# Mutating a nanobody against Nosema mRNA-decapping enzyme 1B

The target is mRNA-decapping enzyme 1B from Nosema, or possibly one domain of it: MKKYIQDNLVKRHIRSLDSNANKILFYTKTSSVYKHKCNAWEETGIEGTCIIYNQFFTNLKVICVLNRKKKDDFFLCIERNMKITREGNIVIIINTRTSEVYGMWFCESETIDEVIRILNN

The starting nanobody is: QVQLVESGGGLVQAGGSLRLSCVVSGSGFLIDTVGWYRQAPGKQRELVAAIGFLDVTEYVDSVKGRFTISKDNAKKTVYLQMNSLKPEDTADYFCNLRIVFRGRRDVWGQGTQVTVSS

Predicted structure:
């Protein structure tokens, strides 16, 4: 009962931020976002609930982090040119076209496996 | 806990070669660079070579063309191939890991001695 209500509240919130959002595929309470730039990792300050959803028509997946700290939220559309790998409790996402690189930390190892499975499907 | 274990040091004749290895253990952090520093007696520790996440390398001028840094991500090992060794390369060689997780910090190995004789 409460999970059903929570899922609907999360879905409505995501759609207010991305009108193309279709189905929620996965979510977890805590993720931290890092960006690799200028040959170093940068802490973005983005930490919060991580949600993976797909978009209407394209069926492309979006991974996002709803920032708990009042900065901008993180949204990343997963395109075919992206390479997704694992380093411990961190998912590494490399855009091979633009050379942008993100690291997404998750608390539990099982979360990492599930995230990678979803994003590579 | 992050640990670094160096190996491969020793005594070698000038003109010879050695390969240093550094095995990185631990998880839950992002790696900016992994590298090698050296310190001769009475001198400050200096960068020798570093390799970044995207395989960008950096070398001190005095070793360019003679030393090669590389990594094996599957073995979590960083190598320093040292060729055409000179007596002035004699030093303690330290593996360094620059990591990011809730702040940036350096992790150091215990070092391995390289002695190059004439």
């Amino acid at each position: 009962m409460k999970k059903y209500i929570q899922d609907n509240l999360v879905k409505r919130h995501i759609r207010s931020l991305d009108s193309n959002a279709n189905k929620i595929l996965f979510y977890t309470k805590t993720s931290s976002v890092y960006k690799h730039k200028c040959n170093a990792w940068e802490e973005t300050g983005i930490e919060g609930t991580c949600i993976i959803y797909n978009q209407f028509f394209t069926n492309l997946k979006v991974i996002c982090v709803l920032n708990r700290k009042k900065k901008d939220d993180f949204f990343l559309c997963i395109e075919r040119n992206m390479k997704i790998t694992r380093e411990g409790n961190i998912v590494i996402i490399i855009n091979t076209r633009t050379s942008e690189v993100y690291g997404m930390w998750f608390c539990e190892s099982e979360t990492i496996d599930e995230v990678i499975r979803i994003l590579n499907n | 806990q992050v640990q670094l274990v160096e190996s491969g040091g020793g005594l070698v004749q000038a003109g010879g070669s050695l390969r240093l290895s550094c095995v990185v253990s631990g998880s839950g952090f992002l790696i900016d660079t992994v590298g090698w520093y050296r310190q001769a007696p009475g001198k400050q520790r200096e960068l020798v070579a570093a390799i970044g996440f995207l395989d960008v390398t950096e070398y001190v001028d005095s070793v360019k063309g003679r030393f090669t840094i590389s990594k094996d991500n599957a073995k979590k090992t960083v190598y320093l191939q040292m060729n055409s060794l000179k007596p002035e390369d004699t030093a303690d060689y330290f593996c360094n890991l620059r990591i990011v997780f809730r702040g940036r910090r350096d992790v150091w190995g215990q070092g391995t001695q390289v002695t190059v004789s004439s």

The site lies mostly on the target's β-strands, where aromatic Tyr34, His36, Trp41 and Trp105 join aliphatic Ile90 and Ile92, alongside several glutamates and a loop carrying Asn39. All three binding loops of the nanobody, CDR1, CDR2 and CDR3, reach this surface. Numbering runs sequentially along each chain, without an antibody scheme.

Each variant mutates the best nanobody so far, the incumbent. The structures and all effects on binding come from a model that predicts the complex and assesses its interface, so none is measured.

## 1. What does valine 100 to tyrosine do?

Predicted affinity is lower. Val100 in CDR3 rests against the target's Tyr34, Trp41 and Glu43, and with tyrosine there the model cannot place the nanobody reliably. The spot may be closely fitted to valine's compact shape.

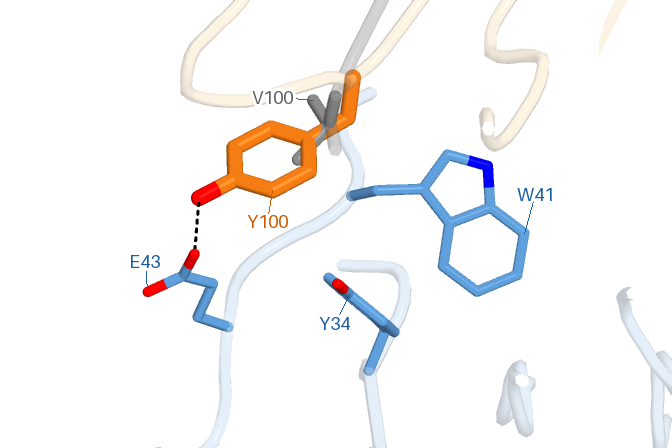
Valine 100 to tyrosine, with the old side chain gray, the new one orange and target Tyr34, Trp41 and Glu43 blue. The close-ups each come from a single predicted structure, whose polar contacts are dashed; a bond that most other predictions lack is treated as absent in the text.

## 2. How does phenylalanine 53 to tyrosine fare?

By the model, this variant is less likely to bind. Phe53 in CDR2 sits among the target's His36, Trp41, Ile92 and Val101. The variant's binding mode is uncertain, but an added hydroxyl could be costly to bury in such nonpolar surroundings.

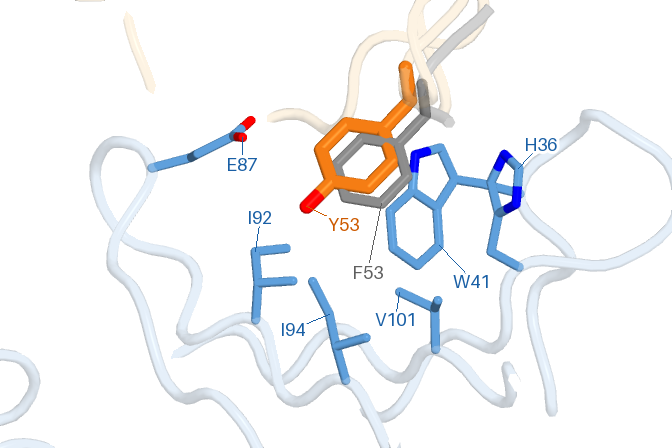
Phenylalanine 53 to tyrosine, with target His36, Trp41, Ile92 and Val101.

## 3. What about leucine 30 to isoleucine, threonine 33 to alanine and valine 56 to alanine?

Together they lower predicted affinity. In CDR1, Leu30 contacts the target's Tyr34, Trp41 and Ile90, while Thr33 has no consistent partner. Val56 in CDR2 grazes target Asn39. No dependable complex emerges for the variant, and the three effects cannot be separated.

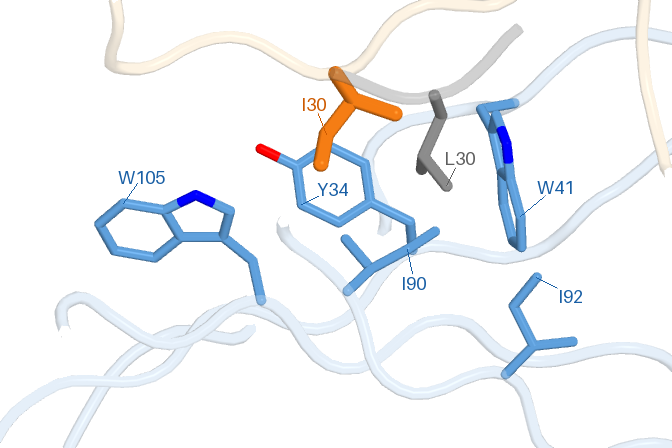
Leucine 30 to isoleucine, near target Tyr34, Trp41 and Ile90.

## 4. What happens with valine 100 to isoleucine?

The model rates binding as less likely. Isoleucine adds just one carbon where valine meets the target's Tyr34, Trp41 and Glu43, yet the nanobody's placement becomes doubtful. As with tyrosine, this suggests little spare room.

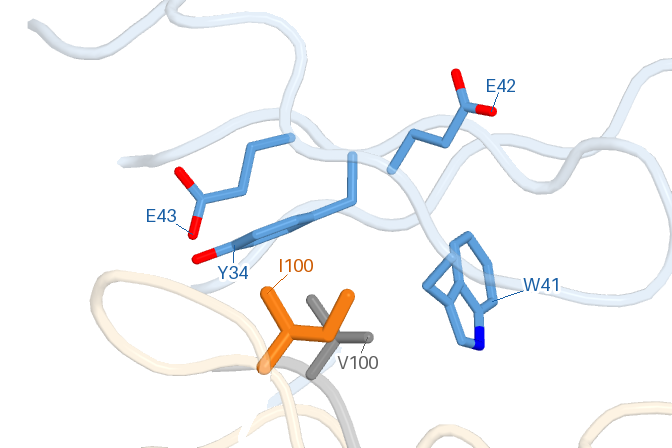
Valine 100 to isoleucine, beside target Tyr34, Trp41 and Glu43.

## 5. What does glycine 52 to tyrosine do?

Predicted affinity falls, leaving the starting design as the incumbent. Gly52 in CDR2 only brushes the target's Asn39, and the variant yields no trustworthy arrangement. A large ring may be hard to accommodate as the nanobody currently sits.

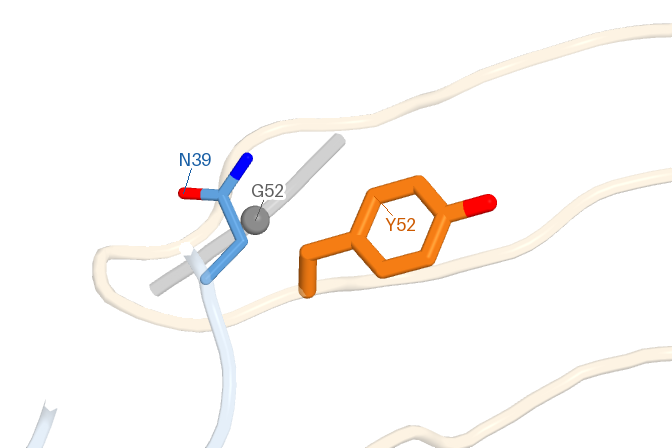
Glycine 52 to tyrosine, next to target Asn39.

## 6. How do leucine 30 to aspartate, leucine 54 to histidine and arginine 102 to histidine combine?

Predicted affinity is about the same, so the incumbent stays. The nanobody shifts, and Asp30 trades leucine's hydrophobic contacts for the target's Glu87, a like charge. In CDR2, His54 loses leucine's contact with target His36 and just reaches Ile94.

In CDR3, Arg102 only skims the target's Tyr34 and Glu43, whereas His102 forms a backbone hydrogen bond to Tyr34 and lies against Trp105. Other contacts come and go too, and the gains plausibly offset the losses.

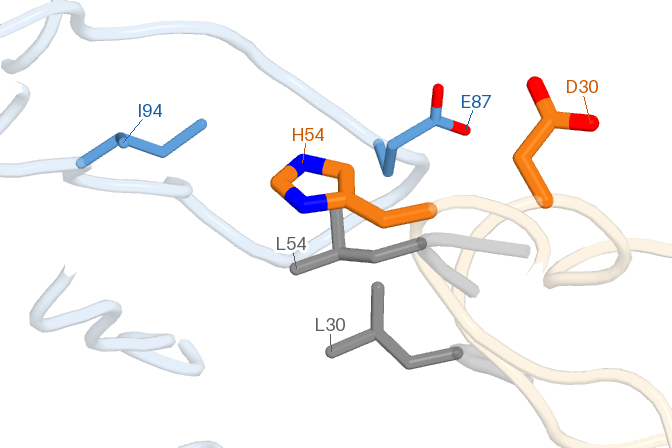
Leucine 30 to aspartate and leucine 54 to histidine near target Glu87 and Ile94, with the old binder laid onto the new pose.

## 7. What follows from aspartate 32 to asparagine?

This variant is more likely to bind, by the model, and becomes the incumbent. Asp32 in CDR1 contacts the target's Ala40 and Trp41 and hydrogen-bonds to the Trp41 backbone. Neutral Asn32 keeps only a glancing contact with that tryptophan.

The nanobody also moves: its Leu30 leaves the target's Tyr34, Trp41 and Ile90 for Glu87, while its Ile31 gains packing against target Trp41 and Glu87. Since position 32 itself loses contacts, the benefit may come from this resettling.

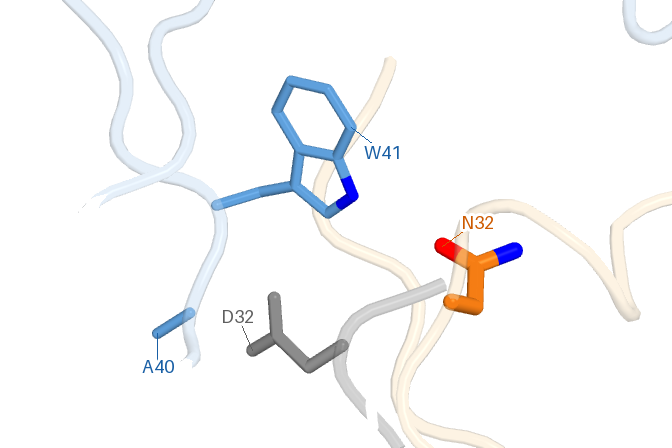
Aspartate 32 to asparagine, with target Ala40 and Trp41.

## 8. How does isoleucine 31 to asparagine fare?

Predicted affinity is far lower. Ile31 in CDR1 makes a backbone hydrogen bond to the target's Trp41 and nestles among Trp41, Glu87, Ile90 and Ile92. With asparagine, the model finds no convincing fit. A polar amide is probably a poor substitute in this largely hydrophobic patch.

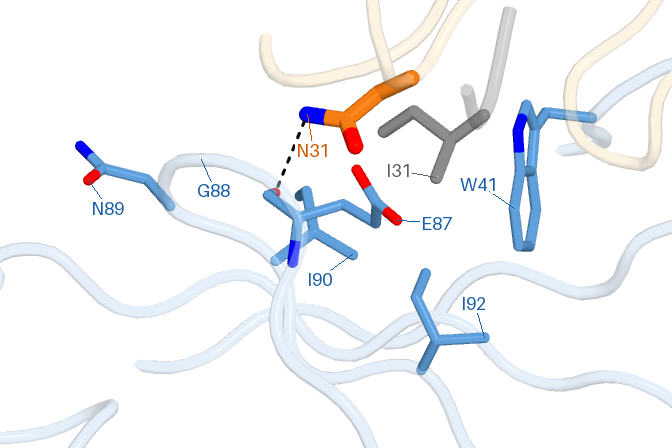
Isoleucine 31 to asparagine, among target Trp41, Glu87, Ile90 and Ile92.

## 9. What about leucine 30 to tryptophan?

The modelled likelihood of binding hardly moves, and the mutation is not kept. Leu30 touches only the target's Glu87, while the larger indole adds Thr85 and Ile92. The nanobody's Arg102 also gains a hydrogen bond to target Ser32 and a salt bridge to Glu47. These extra contacts leave the flat result unexplained.

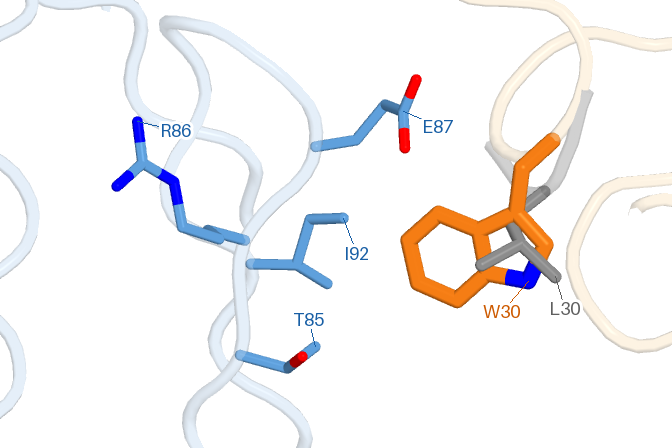
Leucine 30 to tryptophan, beside target Thr85, Glu87 and Ile92.

## 10. What does glycine 52 to tyrosine do in the current incumbent?

It raises predicted affinity and is carried forward. Tyr52 leans on the target's Asn39, which glycine scarcely reaches. The nanobody's Leu30 and Ile31 gain backbone hydrogen bonds to target Glu87, and its Arg102 bonds to target Ser32, although Ile31 stops packing against target Trp41.

The same mutation was unfavorable in variant 5, and the two backgrounds differ only at position 32. The shift that comes with Asn32 may give the ring room.

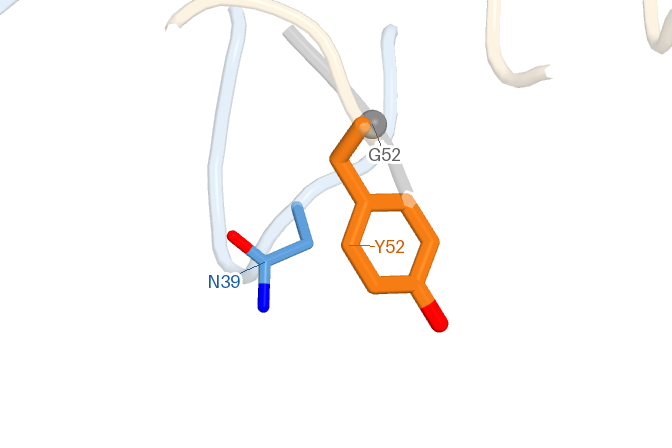
Glycine 52 to tyrosine, with target Asn39.

## 11. What happens with glycine 28 to isoleucine?

Binding becomes more likely in the model, making this the incumbent. Gly28 in CDR1 has a backbone hydrogen bond to the target's Glu87, whereas Ile28 packs against that residue, taking over from the nanobody's Leu30 and Ile31. Ile31 regains its packing with target Trp41. Isoleucine may suit the nonpolar stem of glutamate, and may also stiffen the loop.

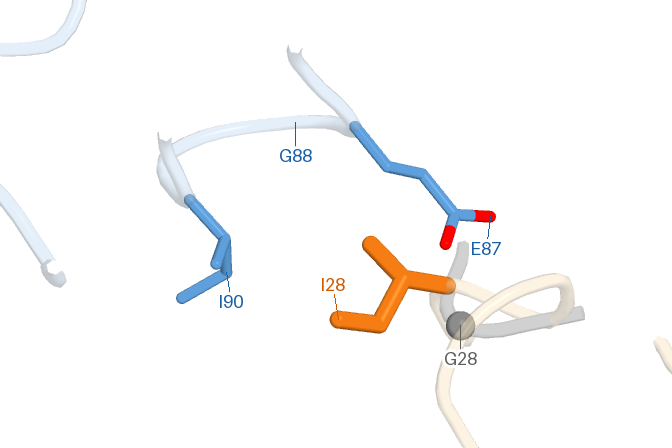
Glycine 28 to isoleucine, near target Glu87, Gly88 and Ile90.

## 12. How do phenylalanine 53 to asparagine, phenylalanine 101 to tyrosine and arginine 102 to asparagine combine?

Predicted affinity drops sharply. In the incumbent, Phe53 contacts the target's His36, Trp41 and Ile92, and Phe101 in CDR3 covers target Tyr34, Trp41, Ile90 and Gly103. Arg102 hydrogen-bonds to target Ser32 and Tyr34, pairs with Glu47 and lies on Trp105.

The variant cannot be positioned with confidence. Making two hydrophobic contacts more polar while removing a salt bridge is a plausible cause, but no single mutation can be blamed.

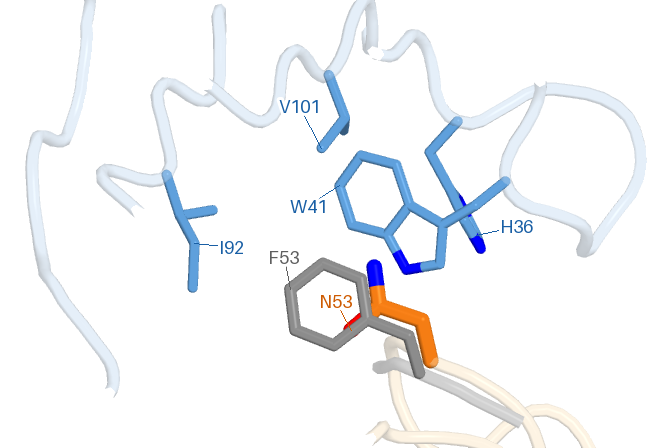
Phenylalanine 53 to asparagine among target His36, Trp41, Ile92 and Val101, with the variant laid onto the earlier design's pose.

## 13. What does isoleucine 28 to histidine do?

The nanobody is less likely to bind, by the model. Histidine retains little of isoleucine's contact with the target's Glu87, although the nanobody's Leu30 returns to that residue. A flat, polar ring seems to fit here less well than a branched hydrocarbon.

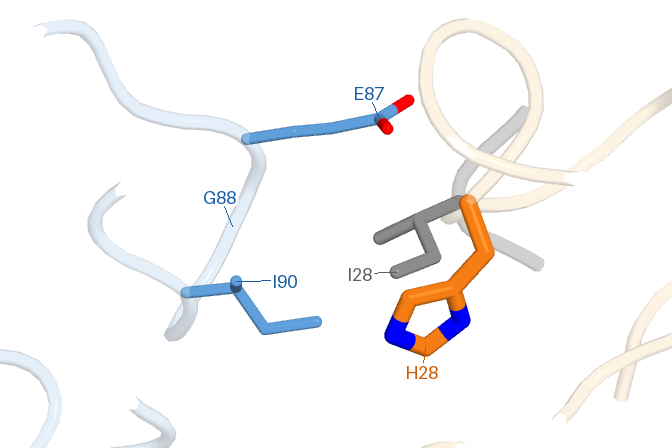
Isoleucine 28 to histidine, with target Glu87, Gly88 and Ile90.

## 14. What about leucine 30 to methionine, isoleucine 31 to valine and threonine 33 to alanine?

Predicted affinity is higher, and all three CDR1 mutations enter the incumbent. Met30 keeps the backbone hydrogen bond to the target's Glu87 and adds packing there. Val31 retains its backbone bonds and its packing against target Trp41 and Ile92, but loses Ile90. Ala33 gives up a faint contact with target Asn39. Flexible methionine may help the loop settle, though the credit belongs to the set.

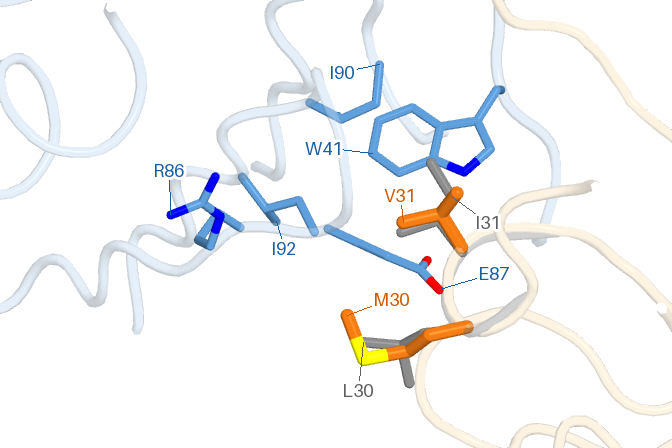
Isoleucine 31 to valine and leucine 30 to methionine, beside target Trp41, Glu87, Ile90 and Ile92.

## 15. How does valine 31 to tyrosine fare?

The model finds binding much less likely. Val31 tucks against the target's Trp41 and Ile92 while its backbone bonds to Trp41 and Glu87. Tyrosine leaves the complex poorly defined, probably because its ring is too large for the space.

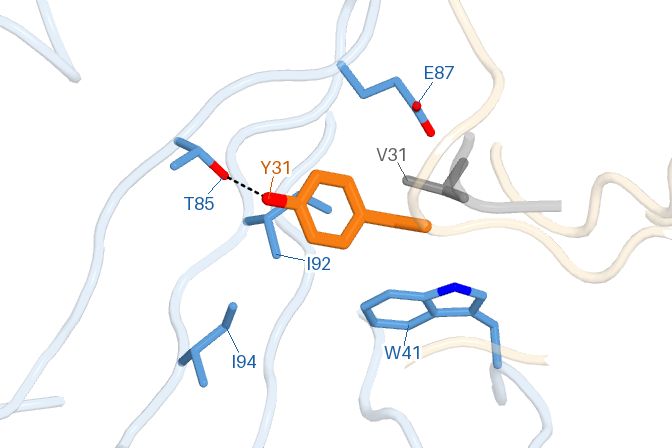
Valine 31 to tyrosine, among target Trp41, Glu87 and Ile92.

## 16. What follows from isoleucine 28 to leucine, valine 100 to proline and arginine 102 to lysine?

The result is a large loss of predicted affinity. Leu28 still meets the target's Glu87, and Lys102 preserves arginine's contacts with target Tyr34 and Trp105, adding a salt bridge to Glu47 that the incumbent now lacks. Pro100 keeps valine's contact with target Trp41 but loses Tyr34.

Elsewhere, the nanobody's Val31 loses packing with target Trp41, and its Phe101 with target Gly103. Proline's constrained backbone could distort CDR3, but it is not tested alone.

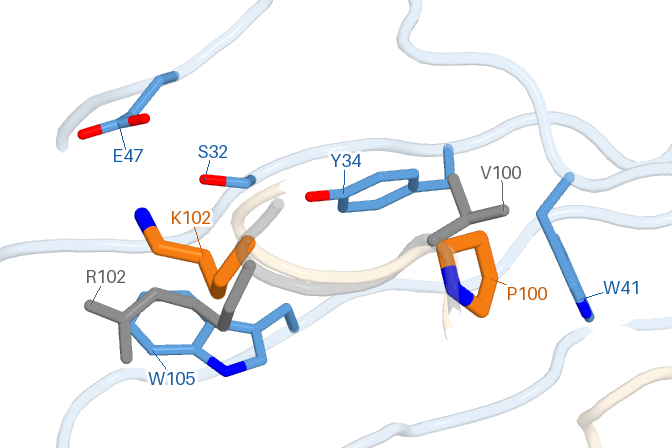
Arginine 102 to lysine and valine 100 to proline, with target Tyr34, Trp41, Glu47 and Trp105.

## 17. What happens with valine 31 to alanine?

This variant is far less likely to bind, according to the model. Both backbone hydrogen bonds survive, but the methyl group no longer reaches the target's Trp41 and Ile92. The nanobody's Phe101 also loses target Gly103. The backbone bonds appear insufficient without a side chain that fills the space.

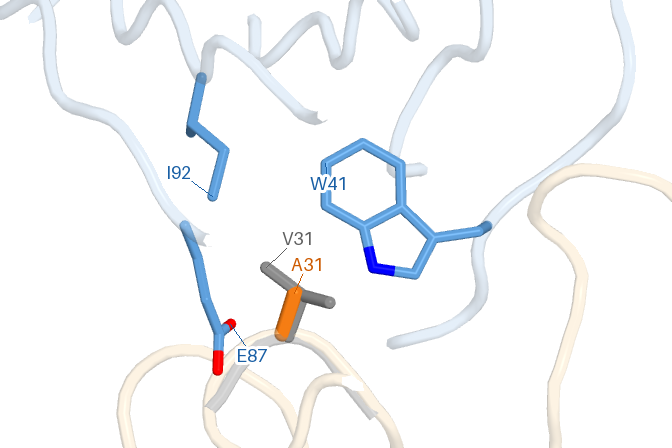
Valine 31 to alanine, near target Trp41, Glu87 and Ile92.

## 18. What does tyrosine 52 to alanine do?

Predicted affinity is lower, so tyrosine stays. Both residues contact the target's Asn39, so the partner alone does not explain the difference. The ring may simply cover more surface.

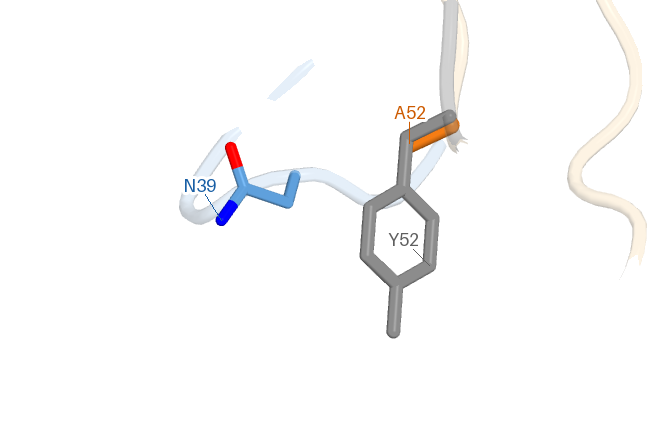
Tyrosine 52 to alanine, beside target Asn39.

## What does this target want from a binder?

The best design is variant 14, with a confidently modelled interface and far higher predicted affinity than the start. It carries glycine 28 to isoleucine, leucine 30 to methionine, isoleucine 31 to valine, aspartate 32 to asparagine, threonine 33 to alanine and glycine 52 to tyrosine.

Its sequence is: QVQLVESGGGLVQAGGSLRLSCVVSGSIFMVNAVGWYRQAPGKQRELVAAIYFLDVTEYVDSVKGRFTISKDNAKKTVYLQMNSLKPEDTADYFCNLRIVFRGRRDVWGQGTQVTVSS

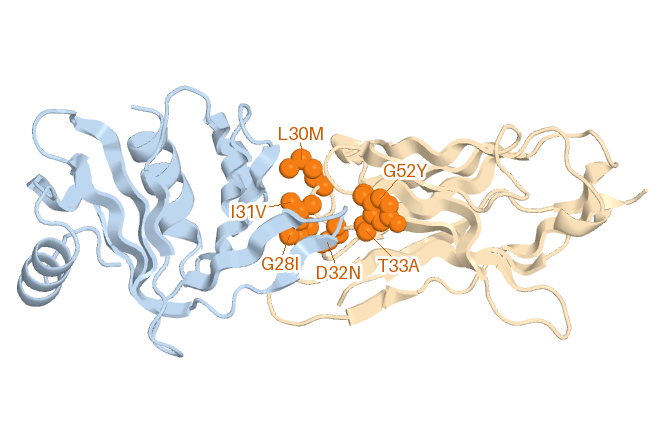
The final complex, with the target pale blue, the binder pale orange and side chains that differ from the start as orange spheres.

The predictions favor a hydrophobic cluster around the target's Trp41, supplied by the nanobody's Val31, Phe53, Val100 and Phe101. Position 31 does best with a medium, branched, nonpolar side chain, valine or isoleucine. Phenylalanine at 53 and valine at 100 outperform even their close relatives, tyrosine and isoleucine.

Around that core, the model favors the backbone of nanobody residues 29 to 31 hydrogen-bonding to target Glu87, with Ile28 and Met30 packed against it, although position 30 is fairly tolerant. It prefers asparagine to aspartate at 32 and, with that in place, tyrosine at 52, which joins Val56 against target Asn39. The nanobody's Arg102 holds target Tyr34 and Trp105, contacts that histidine and lysine can also make.

The predictions argue against a polar, tiny or bulky residue at 31, a larger one at 100, a hydroxyl at 53, histidine at 28 and alanine at 52. Proline at 100 and polar replacements for both Phe53 and Phe101 also look risky, though that evidence comes only from combined mutations.